# A nanobody against a strand and helix of a PqqD family protein

The surface this nanobody covers is an exposed strand and a neighboring helix on its target, a PqqD family protein from Kitasatospora. All structures and binding effects here are computed, so experiments might show something different.

Target sequence: MLTDDSARPVRSLHVRVRVFGDVVLLGSASRQSFELSEPAALLWRMLDGRHSVHALCRDFGAEYGLTAQEVREDVLEVLASFVEAGLVDDAGPGTVARGHRTADTEQT

Starting nanobody: EVQLQASGGGLVQAGGSLRLSCAASRSLDNIFIAGWYRQAPGKQRELVASIIGEYISVYPDSVKGRFAISRDNAENTVYLQMNSLKPEDTAVYYCNTITKSGRDFWGQGTQVTVSS

In silico complex, binder last:
């Protein structure tokens, strides 16, 4: 799980196929739709692999006028839901991504 | 350990709405994934809607925009709101939950019949 404050969650670019029960989660398939709650959609847009969980909590909290501590549990639950849905990678503790980034971040 | 009771089915005219309920015998805090499946006679059971945590809802294209899954932790209940019903939605609907420990539970079905 993405429970470490130093972890750097990123939208999955390589999870084109991920089995989830009898529902096939394909990054390239369009047979399903995912509807995100407003908090989940906000957090989703922040998952560029450059933000630690600590930074996500700080920035997410700021959007609602709350502290990082006040939103931490909610942020972690959203991240767990993204991991279960196969929509994000479960990044390890606080290591800086090596020079090869995800395609999305490279294309800015 | 978790007992699931599905209800809310019935006969409804095409274009109408129904709300299915799935009452859990234990707090939904232990439930990570909840879903609704349906099975028409002679067909395979198919996913209709799933909610992961409280944040991500998943729908096949066949019901997208017409059905909405939700959960109410205070009532220990998962709902399926079905709008714009069509005769092809006629089926027995089953709720399912998966706990945070990965245990899988199914409710008894509730019949939904949509007449033209």
């Amino acid at each position: 799980m993405l429970t470490d404050d130093s972890a750097r969650p990123v939208r999955s670019l390589h999870v084109r196929v991920r089995v989830f029960g009898d529902v096939v989660l394909l990054g390239s398939a369009s047979r399903q739709s995912f509807e995100l709650s407003e908090p989940a959609a906000l957090l989703w847009r922040m998952l560029d692999g450059r933000h630690s969980v600590h930074a996500l909590c700080r920035d997410f909290g700021a959007e609602y006028g709350l502290t990082a501590q006040e939103v931490r549990e909610d942020v972690l639950e959203v991240l767990a839901s993204f991991v279960e849905a196969g929509l994000v990678d479960d990044a390890g503790p606080g290591t800086v991504a090596r020079g090869h980034r995800t395609a999305d971040t490279e294309q800015t | 350990e978790v007992q699931l009771q599905a209800s809310g089915g019935g006969l409804v005219q095409a274009g109408g709405s129904l709300r299915l309920s799935c009452a859990a015998s234990r707090s939904l805090d232990n439930i990570f994934i909840a879903g609704w499946y349906r099975q028409a006679p002679g067909k395979q059971r198919e996913l209709v809607a799933s909610i992961i945590g409280e944040y991500i809802s998943v729908y096949p294209d066949s019901v997208k925009g017409r059905f909405a899954i939700s959960r109410d932790n205070a009532e220990n209940t998962v709902y399926l709101q079905m709008n714009s019903l069509k005769p092809e939605d006629t089926a027995v609907y089953y709720c399912n939950t998966i706990t945070k420990s990965g245990r899988d539970f199914w409710g008894q079905g509730t019949q939904v019949t949509v007449s033209s």

Numbering runs sequentially along each chain, with no antibody scheme. The binder's CDR2 lies along the strand, where its Tyr55, Ser57 and Tyr59 form backbone hydrogen bonds with target Ser37, Glu35 and Ser33, respectively. Binder Phe32 and Ile33 in CDR1, and Ile52 in CDR2, rest on the helix. Each round makes changes to the parent, the best binder so far.

## CDR2 along the strand

Problem 1. Does changing Ser50 to Ile and Tyr59 to Ile raise, lower or preserve binding?

Solution. It lowers predicted binding sharply. Ser50 has no steady target contact, while Tyr59 bonds to target Ser33 and rests against Glu35. The variant cannot be placed reliably, and neither change can be singled out.

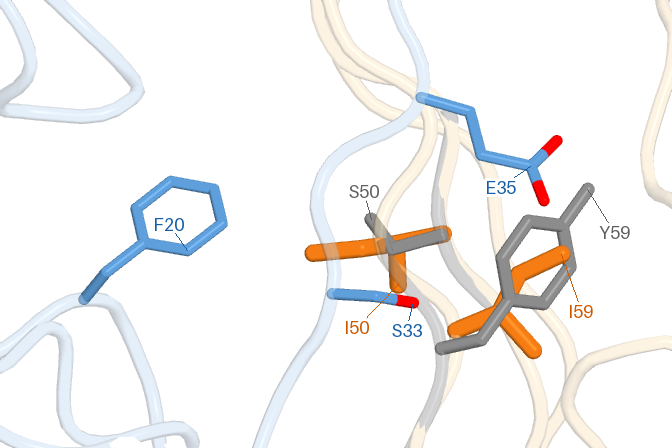
Tyr59 to Ile and Ser50 to Ile on the parent's pose, with old side chains gray, new ones orange, and target Phe20, Ser33 and Glu35 blue. Here and below, any dashes link polar atoms that lie close in one sampled model; the text follows the consensus of the predictions, so the two can differ.

Problem 2. Would Tyr55 to His with Tyr59 to Gly bind any differently from the parent?

Solution. Yes, more weakly, by prediction. Tyr55 lies against target Glu77 and Val78. Histidine offers less surface and glycine may loosen the paired backbone, though no dependable pose confirms either idea.

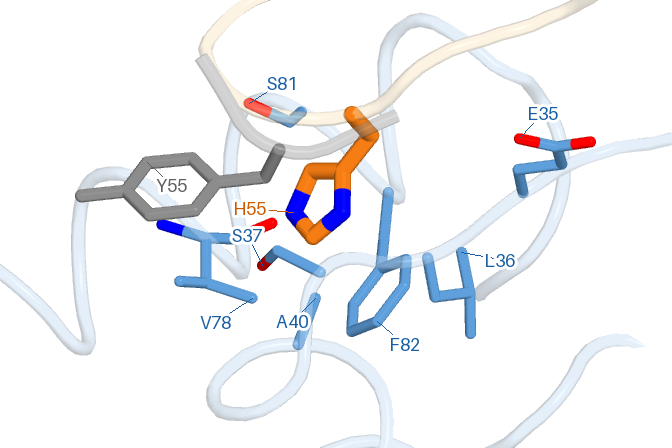
Tyr55 to His on the parent's pose, near target Ser37, Ala40 and Val78.

Problem 3. The variant with Ile56 to Thr and Ser57 to Lys binds about as well as the parent. True or false?

Solution. False; it is predicted to bind worse. Ile56 nestles among target Phe34, Leu36, Ser81, Phe82 and Ala85. This largely nonpolar pocket may suit a hydroxyl poorly, but the variant's placement is uncertain.

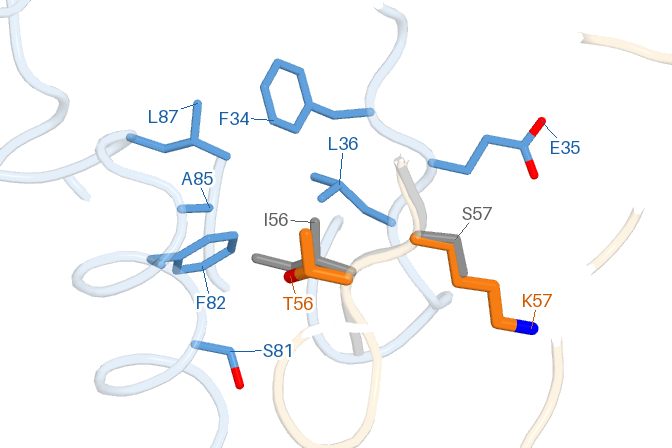
Ile56 to Thr and Ser57 to Lys on the parent's pose, near target Phe34, Glu35 and Leu36.

Problem 4. Do Gly53 to Ile and Tyr59 to Pro raise, lower or preserve binding?

Solution. They greatly lower expected binding, and no clear pose emerges. Proline lacks the amide hydrogen used in strand pairing, which could disrupt the bond to target Ser33. Isoleucine also adds bulk where Gly53 only grazes target Ser81.

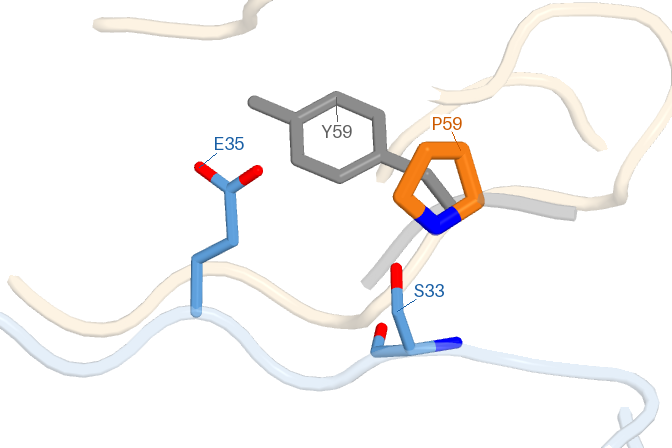
Tyr59 to Pro on the parent's pose, beside target Ser33 and Glu35.

Problem 5. Would Tyr55 to Met with Ile56 to Thr alter binding?

Solution. Yes, modelled binding is far weaker, with no settled arrangement. The pair removes the ring beside target Val78 and again brings a hydroxyl to the pocket position; either could be costly.

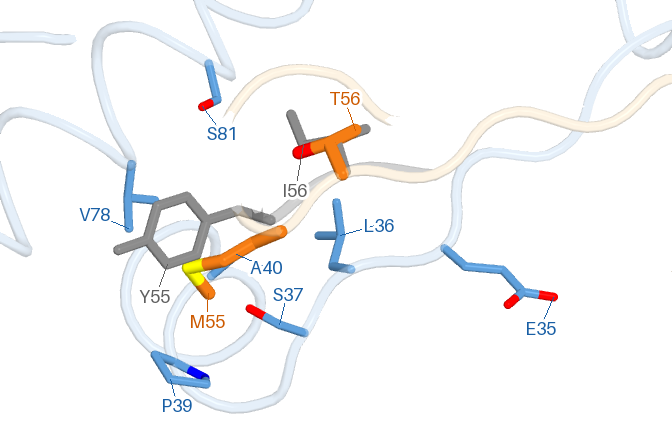
Ile56 to Thr and Tyr55 to Met on the parent's pose, near target Leu36, Val78 and Ser81.

## The helix face and the pocket beside it

Problem 6. Phe32 to Leu with Val58 to Ile leaves binding about equal. True or false?

Solution. False; predicted binding is much worse. Phe32 covers target Ala80, Ser81 and Glu84, while Val58 meets target Gln32 and Phe34. Both replacements stay nonpolar, so shape may matter, although the new geometry is unresolved.

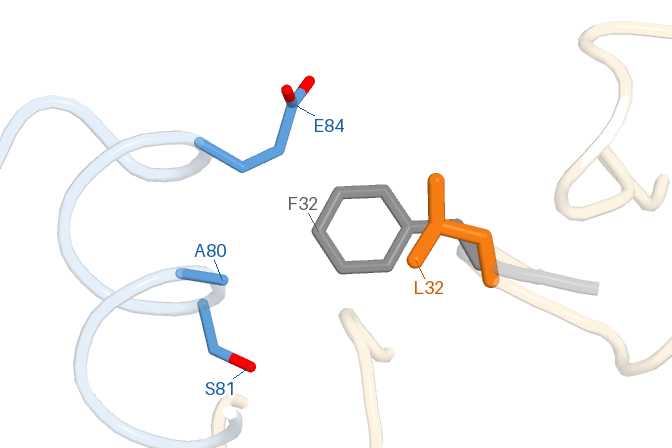
Phe32 to Leu on the parent's pose, facing target Ala80, Ser81 and Glu84.

Problem 7. Does binding rise, fall or hold with Phe32 to Gly and Tyr55 to Asn?

Solution. It is predicted to fall steeply. Both rings lean on the target helix in the parent, and losing that surface may be why the variant finds no convincing position.

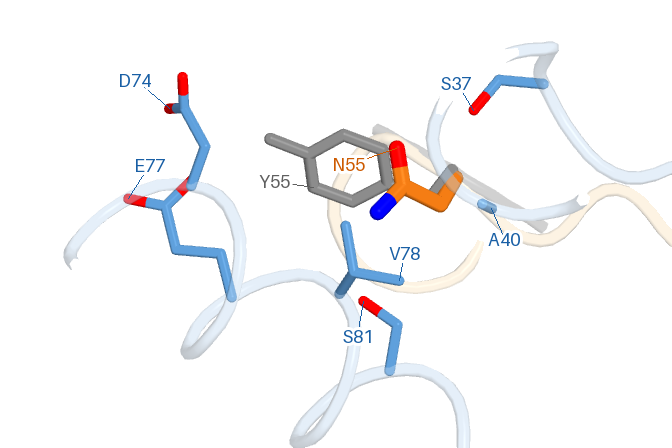
Tyr55 to Asn on the parent's pose, near target Ser37, Glu77 and Val78.

Problem 8. Would Ile52 to Thr with Val58 to Thr bind any differently?

Solution. Yes, computed binding is far weaker and the pose doubtful. Ile52 touches target Ser81, Glu84 and Ala85, and Val58 sits against the strand. Threonine keeps their branching but adds polarity, probably unwelcome beside target Ala85 and Phe34.

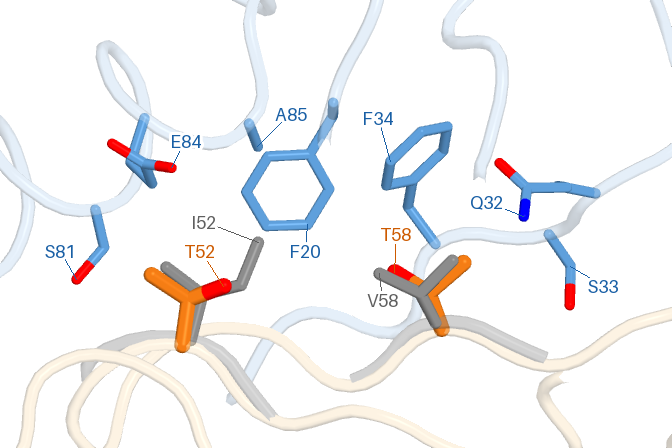
Ile52 to Thr and Val58 to Thr on the parent's pose, near target Phe34, Glu84 and Ala85.

Problem 9. Ile56 to Tyr with Ser57 to Thr roughly matches the parent. True or false?

Solution. False; it is expected to bind far worse. Tyrosine may be too large for the pocket that Ile56 fills, though there is no trustworthy pose to check.

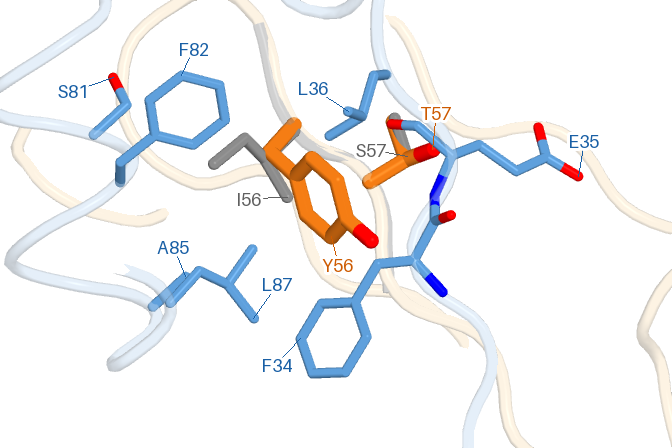
Ile56 to Tyr and Ser57 to Thr on the parent's pose, near target Phe34, Glu35 and Phe82.

Problem 10. Do Ile52 to Trp and Ser57 to Leu raise, lower or preserve binding?

Solution. They lower predicted binding greatly and leave the placement unclear. Tryptophan might crowd the helix. Ser57 holds target Glu35 through its backbone, which says little about leucine's effect.

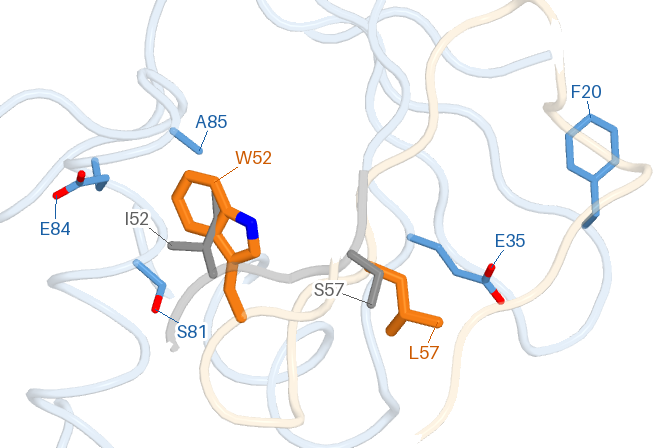
Ile52 to Trp and Ser57 to Leu, near target Glu35, Ser81 and Glu84.

Problem 11. Would Ile56 to Val with Ser57 to Lys bind any differently?

Solution. Yes, more strongly, by prediction, and this variant becomes the parent. Val56 keeps target Leu36, Ser81 and Phe82 but gives up Phe34 and Ala85. Lys57 retains the backbone bond to target Glu35, and binder Tyr55 trades target Glu77 for Pro39 and Ala40.

The round 3 variant differs only in having threonine at 56. The two residues are nearly alike in shape, so the pocket appears to prefer a methyl to a hydroxyl. Whether valine itself beats isoleucine remains open.

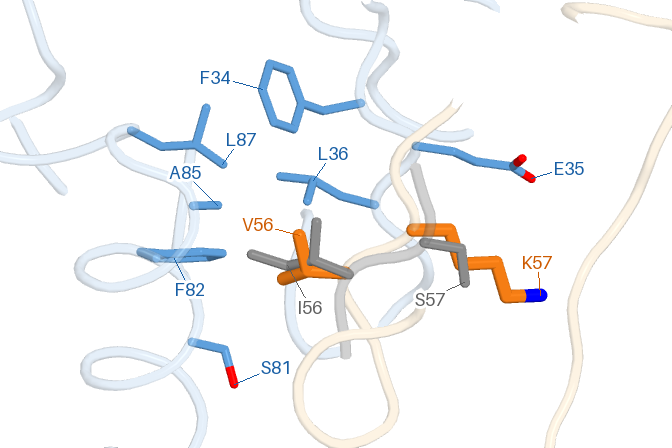
Ile56 to Val and Ser57 to Lys, near target Glu35, Leu36 and Phe82.

## CDR1 and the CDR2 turn

Problem 12. Phe32 to Leu with Tyr55 to Ser binds about as well as this parent. True or false?

Solution. False; modelled binding is far worse, without a reliable pose. Serine probably cannot span target Pro39, Ala40 and Val78 as Tyr55 does, and leucine replaces the other ring on the helix.

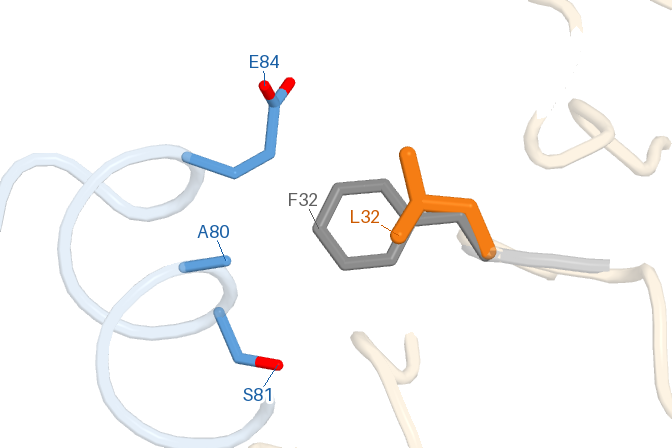
Phe32 to Leu on the parent's pose, beside target Ala80, Ser81 and Glu84.

Problem 13. Does binding rise, fall or hold with Phe32 to Met and Tyr55 to Phe?

Solution. Predicted binding falls sharply, and the fit is uncertain. Position 55 keeps a ring and loses only its hydroxyl. That group may matter, or flexible methionine may cover the helix less well than Phe32.

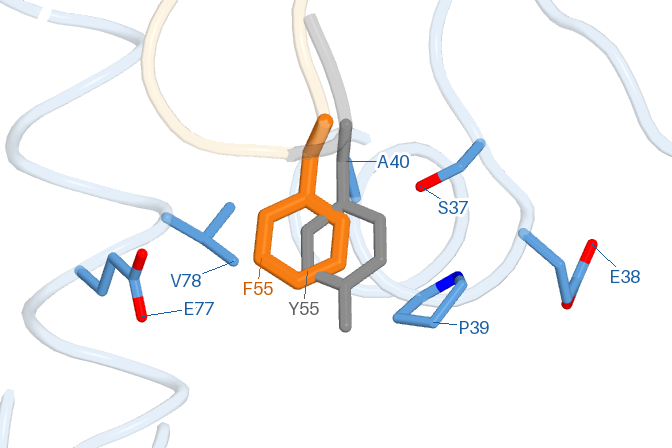
Tyr55 to Phe, near target Pro39, Ala40, Glu77 and Val78.

Problem 14. Would Ile33 to Leu with Ala34 to Leu alter binding?

Solution. Yes, it is expected to be much weaker, with no well-defined complex. Ile33 touches target Glu84, while binder Ala34 has no lasting target contact. The contacts alone do not explain so large a loss.

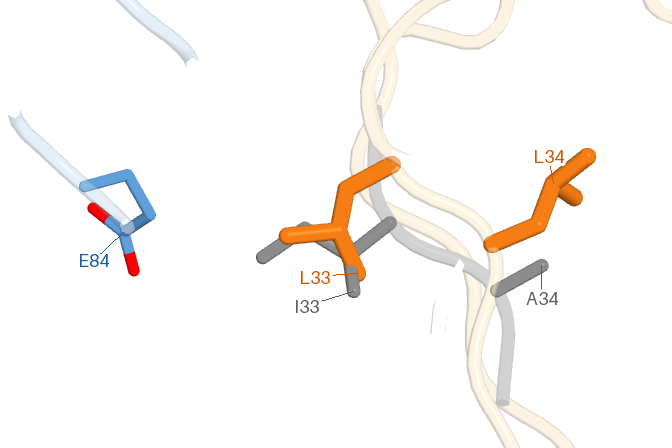
Ile33 to Leu and Ala34 to Leu, with target Glu84.

Problem 15. Asp29 to Ser with Gly53 to Ala leaves binding about equal. True or false?

Solution. False; predicted binding is better, and both changes carry forward. Where Gly53 brushes target Ser81, Ala53 rests on Glu77. Binder Tyr55 regains target Glu77 and leaves Pro39, while binder Phe32 loses target Ser81. Position 29 makes no steady contact before or after, though shedding negative charge could help near an acidic helix.

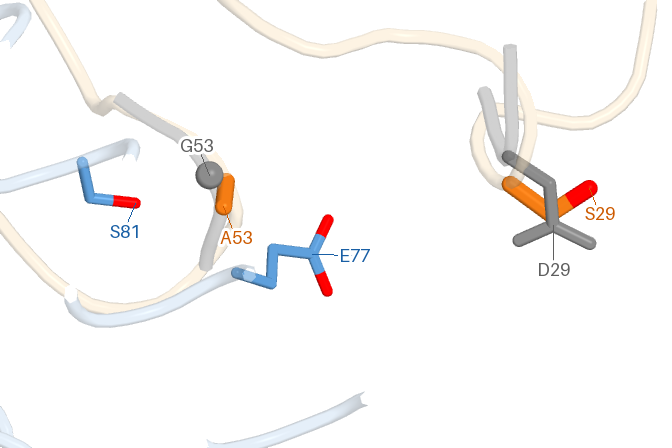
Gly53 to Ala and Asp29 to Ser, with target Glu77 and Ser81.

Problem 16. Do Phe32 to Trp and Tyr59 to Thr raise, lower or preserve binding?

Solution. They raise predicted binding, giving a new parent. Phe32 touches target Ala80 and Glu84; Trp32 spreads over Glu77, Ala80 and Ser81 and hydrogen bonds to Glu84. Its broader ring and NH donor plausibly suit this acidic face.

Thr59 keeps the backbone bond to target Ser33, so that bond needs no ring. Binder Tyr55 gains a hydrogen bond to target Glu77 and contact with Ser81, as binder Ala53 leaves Glu77. The gain belongs to the pair of changes.

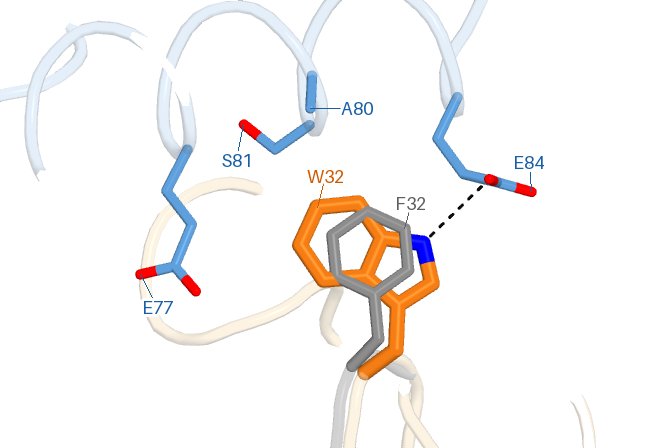
Phe32 to Trp, against target Glu77, Ala80, Ser81 and Glu84.

Problem 17. Would Ala53 to Ile with Tyr55 to Asp bind any differently?

Solution. Yes, far more weakly in the prediction, which cannot settle on a pose. Ala53 has no steady contact, but Tyr55 now engages target Ala40, Glu77, Val78 and Ser81. Aspartate discards the ring and may repel Glu77.

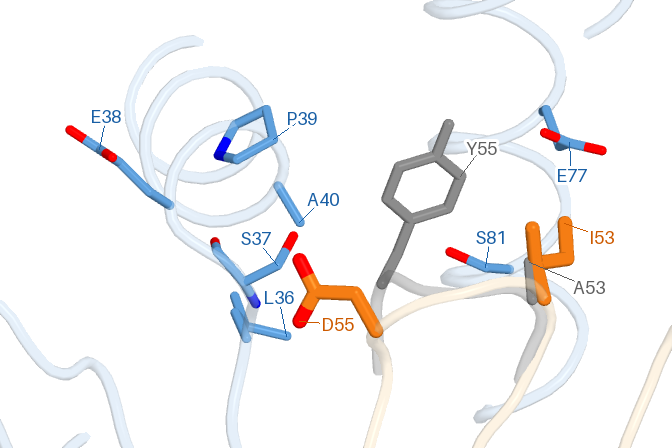
Tyr55 to Asp and Ala53 to Ile on the parent's pose, near target Ala40, Glu77 and Ser81.

Problem 18. Ile52 to Pro with Lys57 to Ile roughly matches the parent. True or false?

Solution. False; computed binding is much worse and the placement unreliable. Proline may distort CDR2 where Ile52 meets the helix. Lys57 both bonds to and lies against target Glu35, so isoleucine may forfeit a favorable charge.

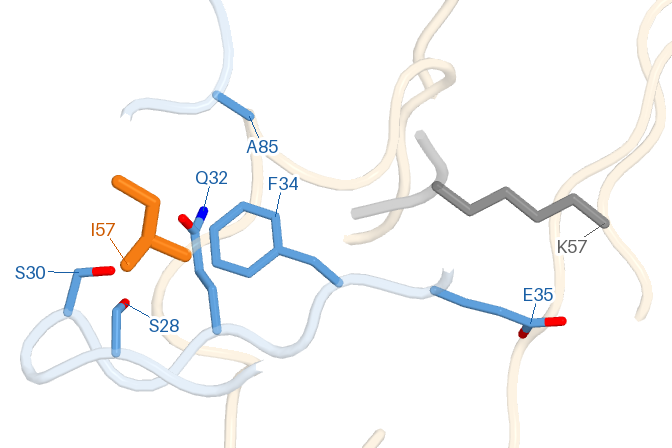
Lys57 to Ile on the parent's pose, with target Gln32, Phe34 and Glu35.

## The whole interface

The best design comes from round 16 and is predicted to bind far better than the start. It carries Asp29 to Ser, Phe32 to Trp, Gly53 to Ala, Ile56 to Val, Ser57 to Lys and Tyr59 to Thr.

Final nanobody: EVQLQASGGGLVQAGGSLRLSCAASRSLSNIWIAGWYRQAPGKQRELVASIIAEYVKVTPDSVKGRFAISRDNAENTVYLQMNSLKPEDTAVYYCNTITKSGRDFWGQGTQVTVSS

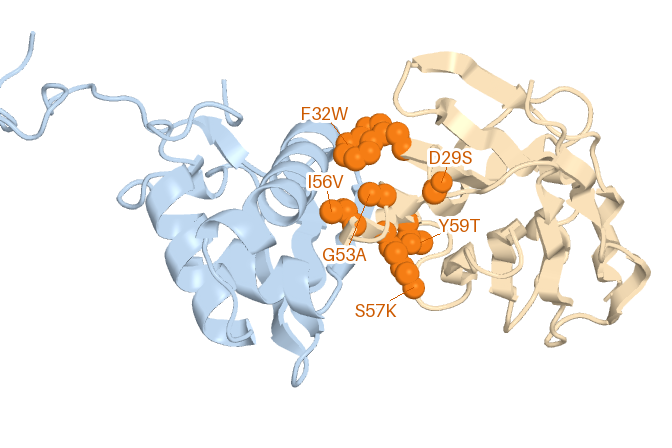
The final complex, with the target pale blue, the binder pale orange and side chains that differ from the start as orange spheres.

What does this target want? Along the strand, the predictions favor backbone pairing from binder positions 55, 57, 59 and 61 to target Ser37, Glu35, Ser33 and Arg31. They favor compact nonpolar side chains in the middle: binder Val56 in the pocket, flanked by Ile52 and Val58. On the helix, they favor rings that can donate hydrogen bonds, binder Trp32 to target Glu84 and binder Tyr55 to target Glu77. Binder Ile33 also touches Glu84, and Lys100 in CDR3 forms a salt bridge with Glu77.

Because changes come in pairs, most warnings are tentative. The clearest is against threonine in place of valine at binder position 56. The predictions also disfavor every tested variant that replaces Tyr55, Ile52 or Val58, removes the ring at 32, puts tyrosine at 56, or brings proline into CDR2.